# Reading an antibody interface on a VRR-NUC domain protein

The surface covered by this antibody consists of an acidic loop, the helix that follows it, a neighboring hydrophobic strand and a short basic stretch near the N terminus. It belongs to a VRR-NUC domain-containing protein from Hyphomicrobiales. A structure prediction model produced all the structures and binding outcomes described here, and none was measured.

Target sequence: MATPRRIPEWRLQHAAIKALFQARKEGMALRYAASMNAGLRSPRDRAIAKATGMAAGEPDLNIYLPKGRLLQIEYKTEDGELSSEQIDAHAEILDLGFPPVAVVVAKDEDDAANQTLKLVRQRIQDIQ

Starting antibody Fv: VH: QVHLVQSGSELKKPGASVKVSCKASGYSLFFHGIKWVRQAPGQGLEWMGWISIYINRLAYAQGFTGRFVFSLDTSVDTAFLEISSLKTEDTGIYYCATRLSRRLLPSSDGGKESYVWGRGTLVTVSS VL: QSVLTQPPSASGTPGQSVNISCSGSSSNIGGYDVYWYQQLPGTAPKLLIYRDSERASGVPDRFSGSKSDTSASLAISGLRSEDEADYYCATWDSDLKAYLFGGGTKLTVL

This is the structural model for those sequences.
């Protein structure tokens, strides 16, 4: 039986997705899609992913908002750092003229969900 | 290449203040946070805390929450550690460290992580 | 006094292997990535191992890391005289909300 106190990053993202699902169901104008950069893959599956354009360091979550706006989110636990691949990807996105990737450092699932909804609401409000 | 250049040794009396600098050369501190580590004479390493503008992080380990202040100036890519009301037990070497960008690693080591460390700043506090 | 407990010293002869242990708890090693650092005399620390077992850039494969439950180990095979240094484990602690270093292990190669 594992007894870690750590909440893994995927649980933070999962909580955020549940909150976004509910917000969308209630009429919030958004679409979300996760990047599947992390995961266990066989050597063959890794080669296929690379050959079909999977990019190291891609932000965890893309949120499409009204008027062509994009909100990208990277989730981190309190101990987490951006990897070197994430830093390079985030810098390239900014250099291309997109808004900075939002890094959500969260202590638990509720914190991740609340910060995500706050970002979305703020970005929708700023559009208006 | 990438270096963290730290300011020179300091000799201080108890009650004084000191400001240690840590200048990044070869990259921007906007995306890279800075960790601070202390090593008292003949002792081990102590993590003091970290600062990052990009991820809006500023945190101090227990024991470093009062007289120790981290700051960053991205216009000159320099991190600072200021210690006020110096005590003799503050004597030690103070290191800054940061994570290297993948673009700055040798191509044969792409995908691996590394850190660059400053050489350290010796602060001596004696009466 | 260190929350992460390392033996204060270790030794071996050239060509031998040595293991350096790091003992902690579920609030640190049991839940978070373990790092290993080498500090040669008079120099800044250098990262050897991250994510429990991944070698940092430029680190030869005779250095390896492992973790089981609340303990971690750094293994050095084929000892060389240049391996004589202090070695530190490090990890996050969820109760202290900080990274911790172990007390350090002085490795002597005889």
């Amino acid at each position: 039986m594992a007894t870690p106190r750590r909440i893994p990053e995927w649980r933070l993202q999962h909580a955020a997705i549940k909150a976004l699902f509910q917000a969308r169901k209630e009429g919030m104008a958004l679409r979300y899609a996760a990047s599947m950069n992390a995961g266990l893959r066989s050597p063959r599956d890794r080669a296929i992913a690379k050959a079909t354009g999977m990019a190291a360091g891609e932000p965890d979550l893309n949120i499409y908002l009204p008027k062509g706006r994009l909100l990208q989110i990277e989730y981190k636990t309190e101990d987490g750092e951006l990897s070197s691949e994430q830093i390079d990807a985030h810098a390239e996105i900014l250099d291309l003229g997109f808004p900075p990737v939002a890094v959500v450092v969260a202590k638990d699932e509720d914190d991740a969900a609340n910060q995500t909804l706050k970002l979305v609401r703020q970005r929708i409000q700023d559009i208006q | 290449q990438v270096h963290l250049v730290q300011s020179g040794s300091e000799l201080k009396k108890p009650g004084a203040s000191v400001k240690v600098s840590c200048k990044a050369s070869g990259y921007s501190l906007f995306f890279h946070g800075i960790k601070w580590v202390r090593q008292a004479p003949g002792q081990g390493l102590e993590w003091m805390g970290w600062i990052s503008i990009y991820i809006n992080r500023l945190a101090y380990a227990q024991g470093f929450t009062g007289r120790f202040v981290f700051s960053l100036d991205t216009s000159v890519d320099t991190a600072f550690l200021e210690i006020s009301s110096l005590k003799t037990e503050d004597t030690g070497i103070y290191y800054c460290a940061t994570r290297l960008s993948r673009r700055l690693l040798p191509s044969s080591d792409g995908g691996k992580e590394s850190y660059v460390w400053g050489r350290g700043t010796l602060v001596t506090v004696s009466s | 006094q260190s929350v992460l407990t390392q033996p204060p010293s270790a030794s071996g002869t050239p060509g031998q292997s040595v293991n350096i242990s790091c003992s902690g708890s579920s609030s640190n090693i049991g839940g978070y990535d373990v790092y290993w650092y080498q500090q040669l005399p008079g120099t800044a620390p250098k990262l050897l191992i991250y994510r429990d077992s991944e070698r940092a850039s430029g680190v030869p494969d005779r250095f390896s890391g492992s973790k089981s439950d609340t303990s971690a180990s750094l293994a050095i095979s084929g000892l060389r005289s240049e391996d004589e240094a202090d070695y530190y484990c490090a990890t996050w602690d969820s109760d202290l909300k900080a990274y911790l270093f172990g007390g350090g292990t002085k490795l002597t190669v005889l």

Antibody residues carry H: for the heavy chain or L: for the light chain, and are numbered sequentially along each chain. Residues without a prefix belong to the target, so H90 is a target histidine.

In the starting model, the heavy chain lay over the helix from S84 to L94 and reached V103 on the strand. Both chains met the loop from E78 to S83, and the light chain also reached R6. A script chose the mutations, applying each set to the best design so far.

## 1. H:L100I, H:Y115H and L:W92F

Together these mutations were predicted to destabilize the complex severely. No reliable binding pose emerged, so only the old contacts can guide interpretation. H:Y115 had hydrogen-bonded to E81, L:W92 had rested against E78 and D79, and H:L100 had only grazed S84. Shrinking two aromatic side chains may have removed support from the acidic loop, although the effects cannot be separated. The starting design was kept.

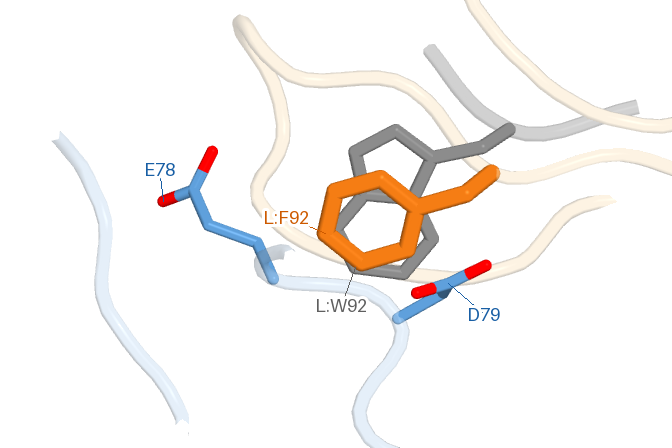
L:W92F beside E78 and D79, with the old side chain in gray, the new one in orange and target residues in blue. The close-ups each come from a single predicted structure, whose polar contacts are dashed; the text goes by what most predictions agree on, which may be fewer bonds.

## 2. H:F30Y

Adding a hydroxyl to this CDR-H1 ring left predicted stability essentially unchanged. The phenylalanine had brushed L94, and the tyrosine brushed both L94 and P100. Such glancing contacts probably bury too little surface for the hydroxyl to matter. The mutation was not retained.

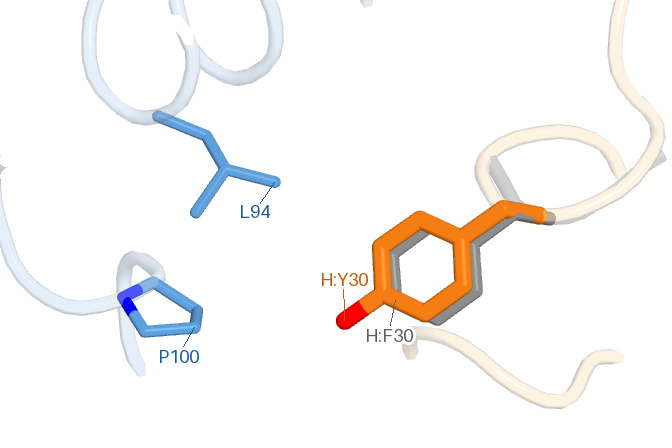
H:F30Y with target residues L94 and P100.

## 3. H:I55D, L:S26E and L:Y32Q

The result was a predicted loss. In CDR-H2, H:I55 had packed against L82 and V103, whereas the aspartate met only V103. In CDR-L1, the glutamine replacing L:Y32 kept the contact with R6 but lost D79. L:26 skimmed T3 with either side chain, and H:R57 gained a contact with V105.

A carboxylate pays a price for leaving water, and a valine offers it no compensation. That makes H:I55D a plausible cause, though losing the light-chain ring could also have contributed. All three mutations were discarded.

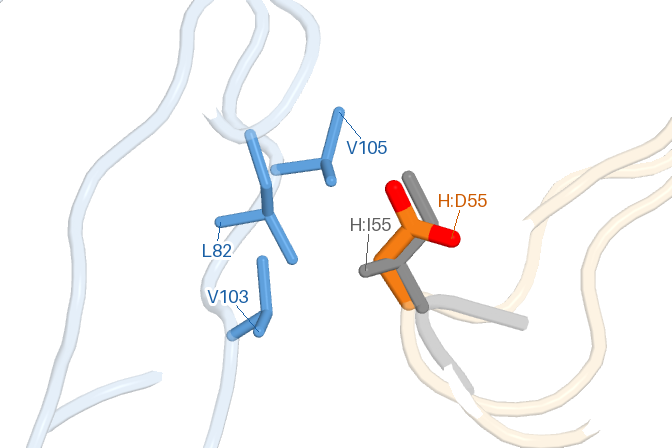
H:I55D with target residues L82, V103 and V105.

## 4. L:R51N

This mutation brought neither a predicted gain nor a predicted loss. The CDR-L2 position made no lasting target contact as arginine or asparagine, which probably explains why removing its charge mattered so little. The starting design remained the best design so far.

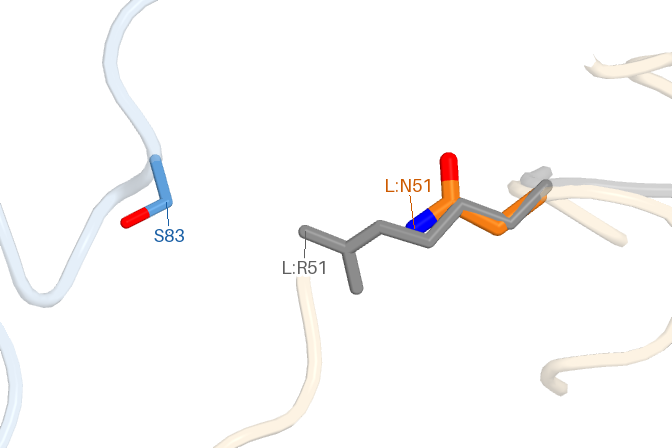
L:R51N shown with target residue S83.

## 5. H:R99K, H:L100G and L:G31D

The complex was predicted to be about as stable as before. In CDR-H3, lysine reproduced the contacts of H:R99: packing against E81 and S83, a salt bridge to E81 and a hydrogen bond to the L82 backbone. Either positive side chain therefore seemed able to serve this part of the loop.

H:G100 formed a hydrogen bond to S84 through its backbone, and L:D31 turned a faint contact with R6 into packing and a backbone hydrogen bond. Meanwhile, H:R103 lost its salt bridge to D88. These changes may have offset one another, and none of the mutations was carried forward.

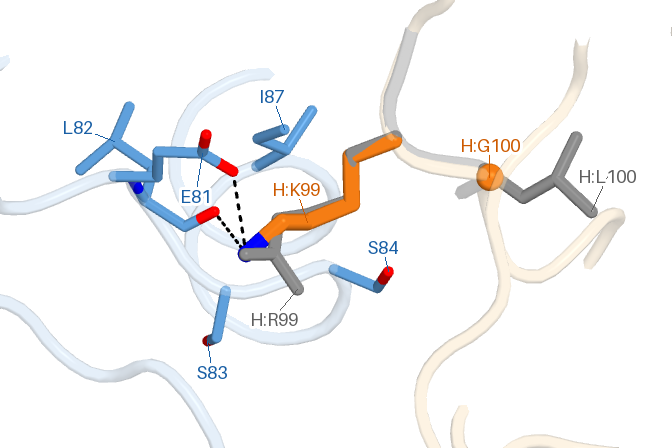
H:R99K and H:L100G with E81, L82, S83, S84 and I87.

## 6. H:F30Y, H:L100I and L:A98G

This combination was predicted to stabilize the complex. The contacts do not explain why. H:Y30 no longer touched L94 consistently, H:I100 grazed S84 as the leucine had, and L:98 had no stable target contact before or after.

A β-branched isoleucine and a flexible glycine could have altered the shapes of CDR-H3 and CDR-L3, but that is conjecture. H:F30Y had been neutral alone, suggesting a role for the other mutations or for the combination. All three were retained in the new best design so far.

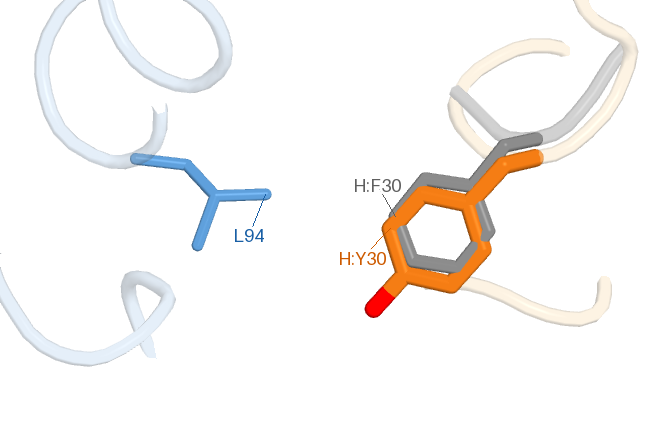
H:F30Y with target residue L94.

## 7. H:F31Y

Here an added hydroxyl gave a predicted loss. In the best design so far, H:F31 in CDR-H1 lay against H90, A91 and L94 on the helix. The tyrosine kept A91 and met I87, but left H90 and L94. Elsewhere, H:I100 gained a backbone hydrogen bond to S84, and H:R99 stopped packing against E81.

Unlike its neighbor H:30, this ring sat firmly on a largely nonpolar patch, where a hydroxyl may have been hard to accommodate without shifting the ring. The phenylalanine stayed.

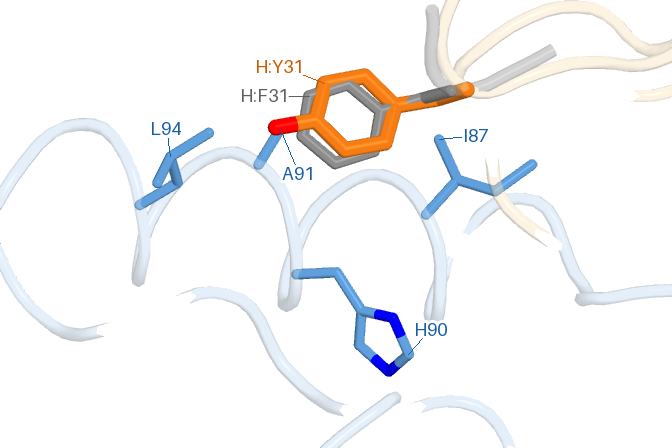
H:F31Y with I87, H90, A91 and L94.

## 8. H:G33D

This single mutation in CDR-H1 produced a large predicted gain. The glycine had made no persistent target contact, and the aspartate sat close to E81, an arrangement that would ordinarily be repulsive.

Other contacts shifted as well. H:S101 exchanged its hydrogen bond to D88 for packing against I87, and H:R102 formed a backbone-to-backbone hydrogen bond with S84. H:W50 stopped packing against E81, and H:R57 lost its hydrogen bond to the E78 backbone.

The direct contact does not account for the gain. One possibility is that the aspartate helped organize H:K35 and H:R99, the positive partners of E81, and so reseated CDR-H3 on the helix. H:G33D was carried forward in the new best design so far.

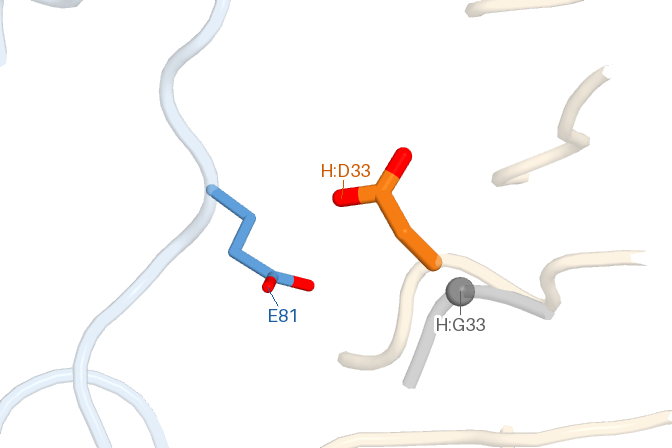
H:G33D beside target residue E81.

## 9. H:L105D, H:Y115F and L:D95E

These three mutations were predicted to destabilize the complex. Without its hydroxyl, H:F115 could not make the tyrosine's hydrogen bond to E81. H:D105 gave up the leucine's light touch on S84, while L:95 remained out of regular contact. H:W50 regained its packing against E81, but H:R102 lost its backbone bond to S84 and its packing against S84 and D88.

Both the missing hydroxyl and a new negative charge in a loop facing an acidic helix are reasonable suspects. The set was dropped.

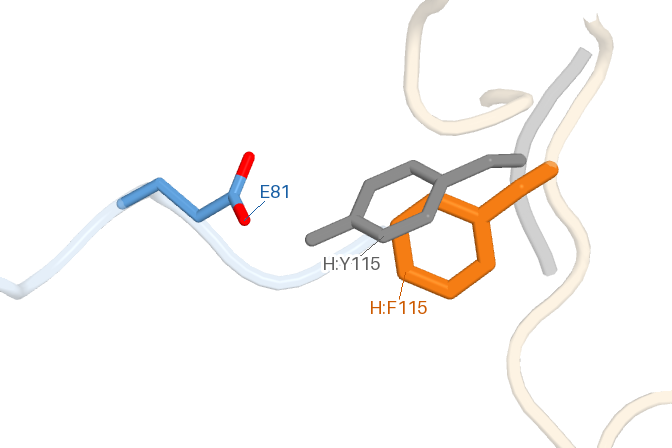
H:Y115F beside target residue E81.

## 10. H:S101T, L:G31E and L:D33Y

A predicted loss followed these changes. H:S101 had packed against I87, but the threonine only skimmed S84 and D88. L:E31 packed against R5 and R6 and hydrogen-bonded to the R6 backbone, where glycine had made only faint contact. L:Y33 brushed R6, which the aspartate had not consistently reached in the best design so far. H:R102 also gained a backbone hydrogen bond to D88.

The extra methyl at H:101 may have disturbed the fit on the helix, outweighing any benefit near the N terminus, but it was not tested alone. None of the three was kept.

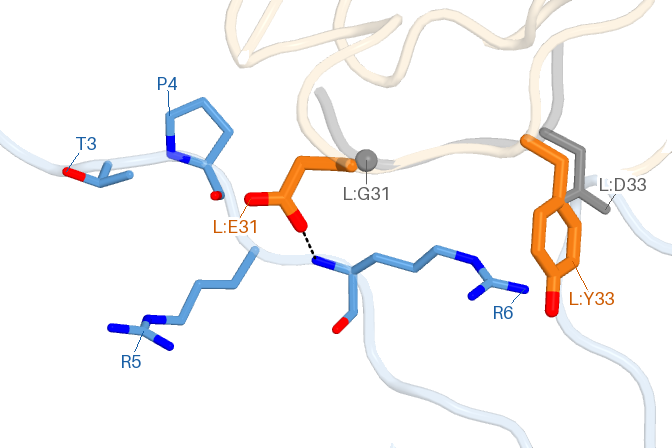
L:G31E and L:D33Y with T3, P4, R5 and R6.

## 11. H:R103L

Replacing this CDR-H3 arginine was predicted to destabilize the complex. Leucine preserved both the packing against D88 and the backbone hydrogen bond to it, but its neighbors shifted. H:S101 left I87 and hydrogen-bonded to D88 again. H:R102 traded its backbone bond with S84 for one with D88, and lost its packing against D88.

This partly reversed the rearrangement seen in design 8. Even without a salt bridge, the arginine's charge may have helped position the loop over the acidic helix. It was retained.

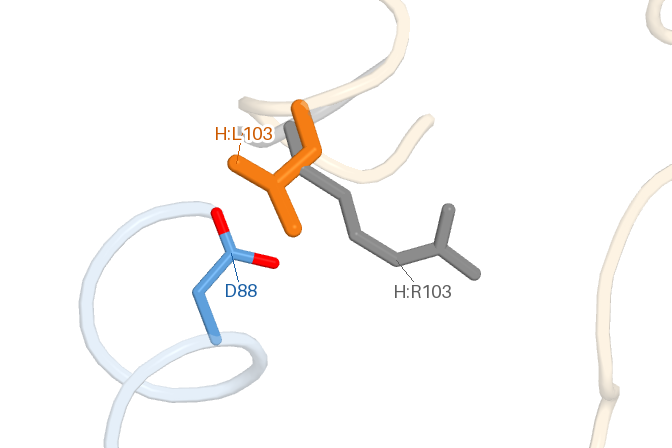
H:R103L beside target residue D88.

## 12. L:Y99T

Predicted stability held roughly level. The CDR-L3 tyrosine had hydrogen-bonded to the D79 backbone, and the shorter threonine made no lasting target contact. That bond apparently contributed little, perhaps because water could replace it. The best design so far kept its tyrosine.

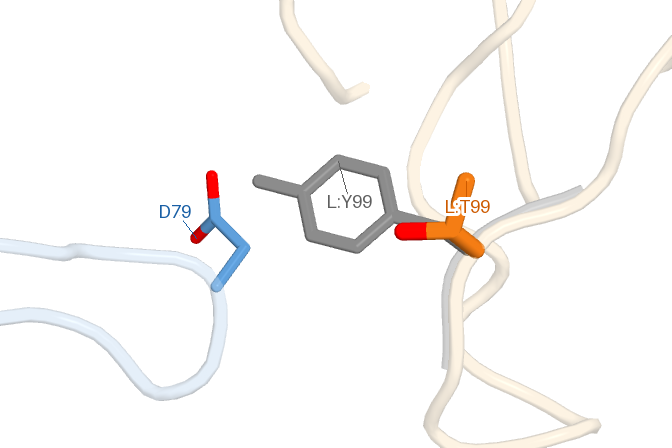
L:Y99T beside target residue D79.

## 13. L:G31D

On its own, this mutation made no appreciable difference to predicted stability. Glycine had grazed R5 and R6, whereas aspartate packed against R6 and hydrogen-bonded to its backbone. Terminal segments are often mobile, so the cost of holding this one still may have cancelled the benefit. The mutation was not adopted.

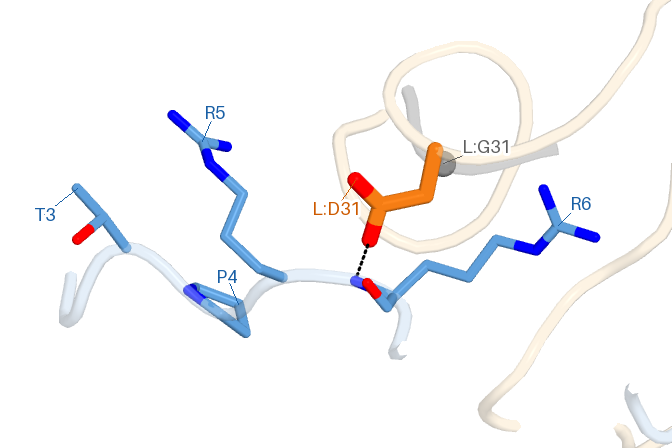
L:G31D with T3, P4, R5 and R6.

## 14. H:D33M, H:R57F and H:Y115R

The predicted loss was large. The model could not place the antibody with confidence, leaving no new contacts to inspect. The mutations had removed the aspartate near E81, the H:R57 hydrogen bond to the G80 backbone and the H:Y115 hydrogen bond to E81. Changing three polar residues around one short loop probably disrupted its recognition, though no single mutation can be blamed. All were discarded.

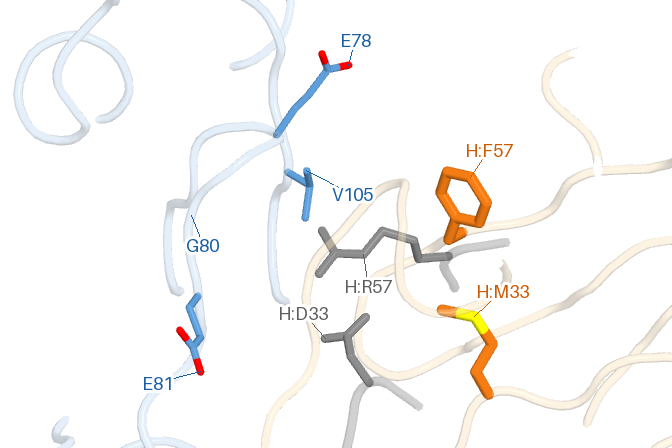
H:R57F and H:D33M with E78, G80, E81 and V105.

## 15. H:I100H, L:G30L and L:Y32F

This set was predicted to destabilize the complex. Little was lost at the mutated positions: H:100 still grazed S84, L:30 stayed out of steady contact, and L:F32 kept the tyrosine's packing against D79 while adding R6.

CDR-H3, however, shifted as in design 11. H:S101 and the H:R102 backbone hydrogen-bonded to D88, while H:S101 left I87 and H:R102 lost its S84 backbone bond and D88 packing. H:R103 gained a salt bridge to the target's D95. The histidine may have reshaped the loop, although the light-chain mutations cannot be excluded. The set was not retained.

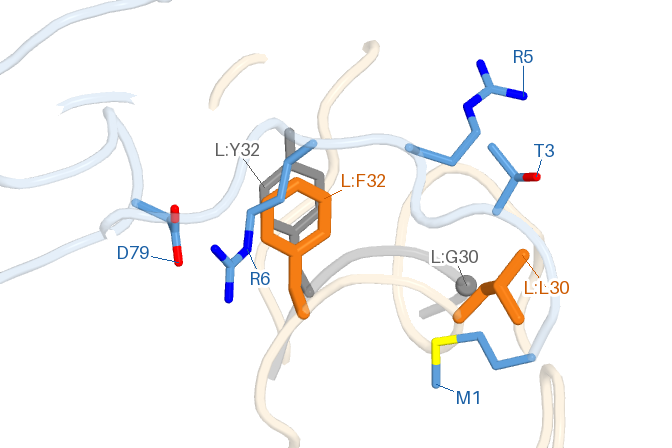
L:Y32F and L:G30L with M1, T3, R5, R6 and D79.

## The best design overall

Design 8 was the best overall, carrying H:F30Y, H:G33D, H:L100I and L:A98G. It had a confidently modelled interface and showed a large predicted gain over the start.

Final sequence: VH: QVHLVQSGSELKKPGASVKVSCKASGYSLYFHDIKWVRQAPGQGLEWMGWISIYINRLAYAQGFTGRFVFSLDTSVDTAFLEISSLKTEDTGIYYCATRISRRLLPSSDGGKESYVWGRGTLVTVSS VL: QSVLTQPPSASGTPGQSVNISCSGSSSNIGGYDVYWYQQLPGTAPKLLIYRDSERASGVPDRFSGSKSDTSASLAISGLRSEDEADYYCATWDSDLKGYLFGGGTKLTVL

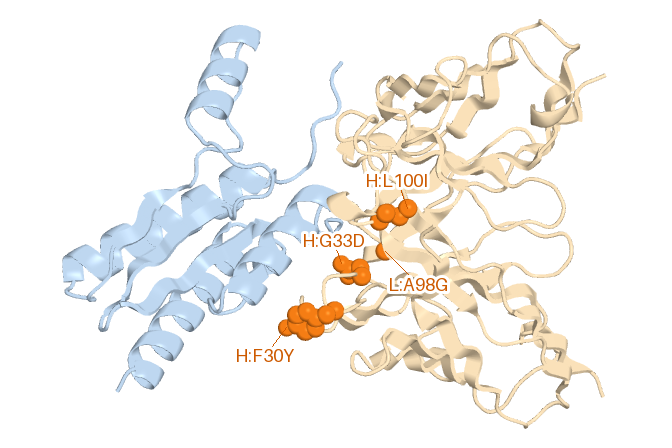
The whole final complex, with the target in pale blue, the antibody in pale orange and side chains that differ from the start as orange spheres.

## What this target wants from a binder

At the acidic loop, the predictions favor a polar network around E81, with positive side chains at H:35 and H:99 and a tyrosine at H:115. Every design that replaced this tyrosine gave a predicted loss, though always alongside other mutations. Aspartate at H:33 was strongly favored over glycine despite its proximity to E81.

On the helix, the predictions favor phenylalanine at H:31 against H90, A91 and L94, and arginine at H:103 by D88. They also seem to favor a CDR-H3 shape that puts a small H:S101 against I87 and bonds the H:R102 backbone to S84. The best model covered L82 and V103 with H:Y54, aided at V103 by H:I55, and set the aromatic L:Y32 and L:W92 against the E78–D79 stretch. H:Y54, H:K35 and H:R102 were never varied, so their roles rest on modelled contacts alone.

The predictions argue against a hydroxyl at H:31, leucine at H:103 and, less certainly, a negative charge at H:55 or the loss of several acidic-loop contacts at once. They offer little reward for extra contacts with R5 and R6, or for the changes tried at L:51 and L:99.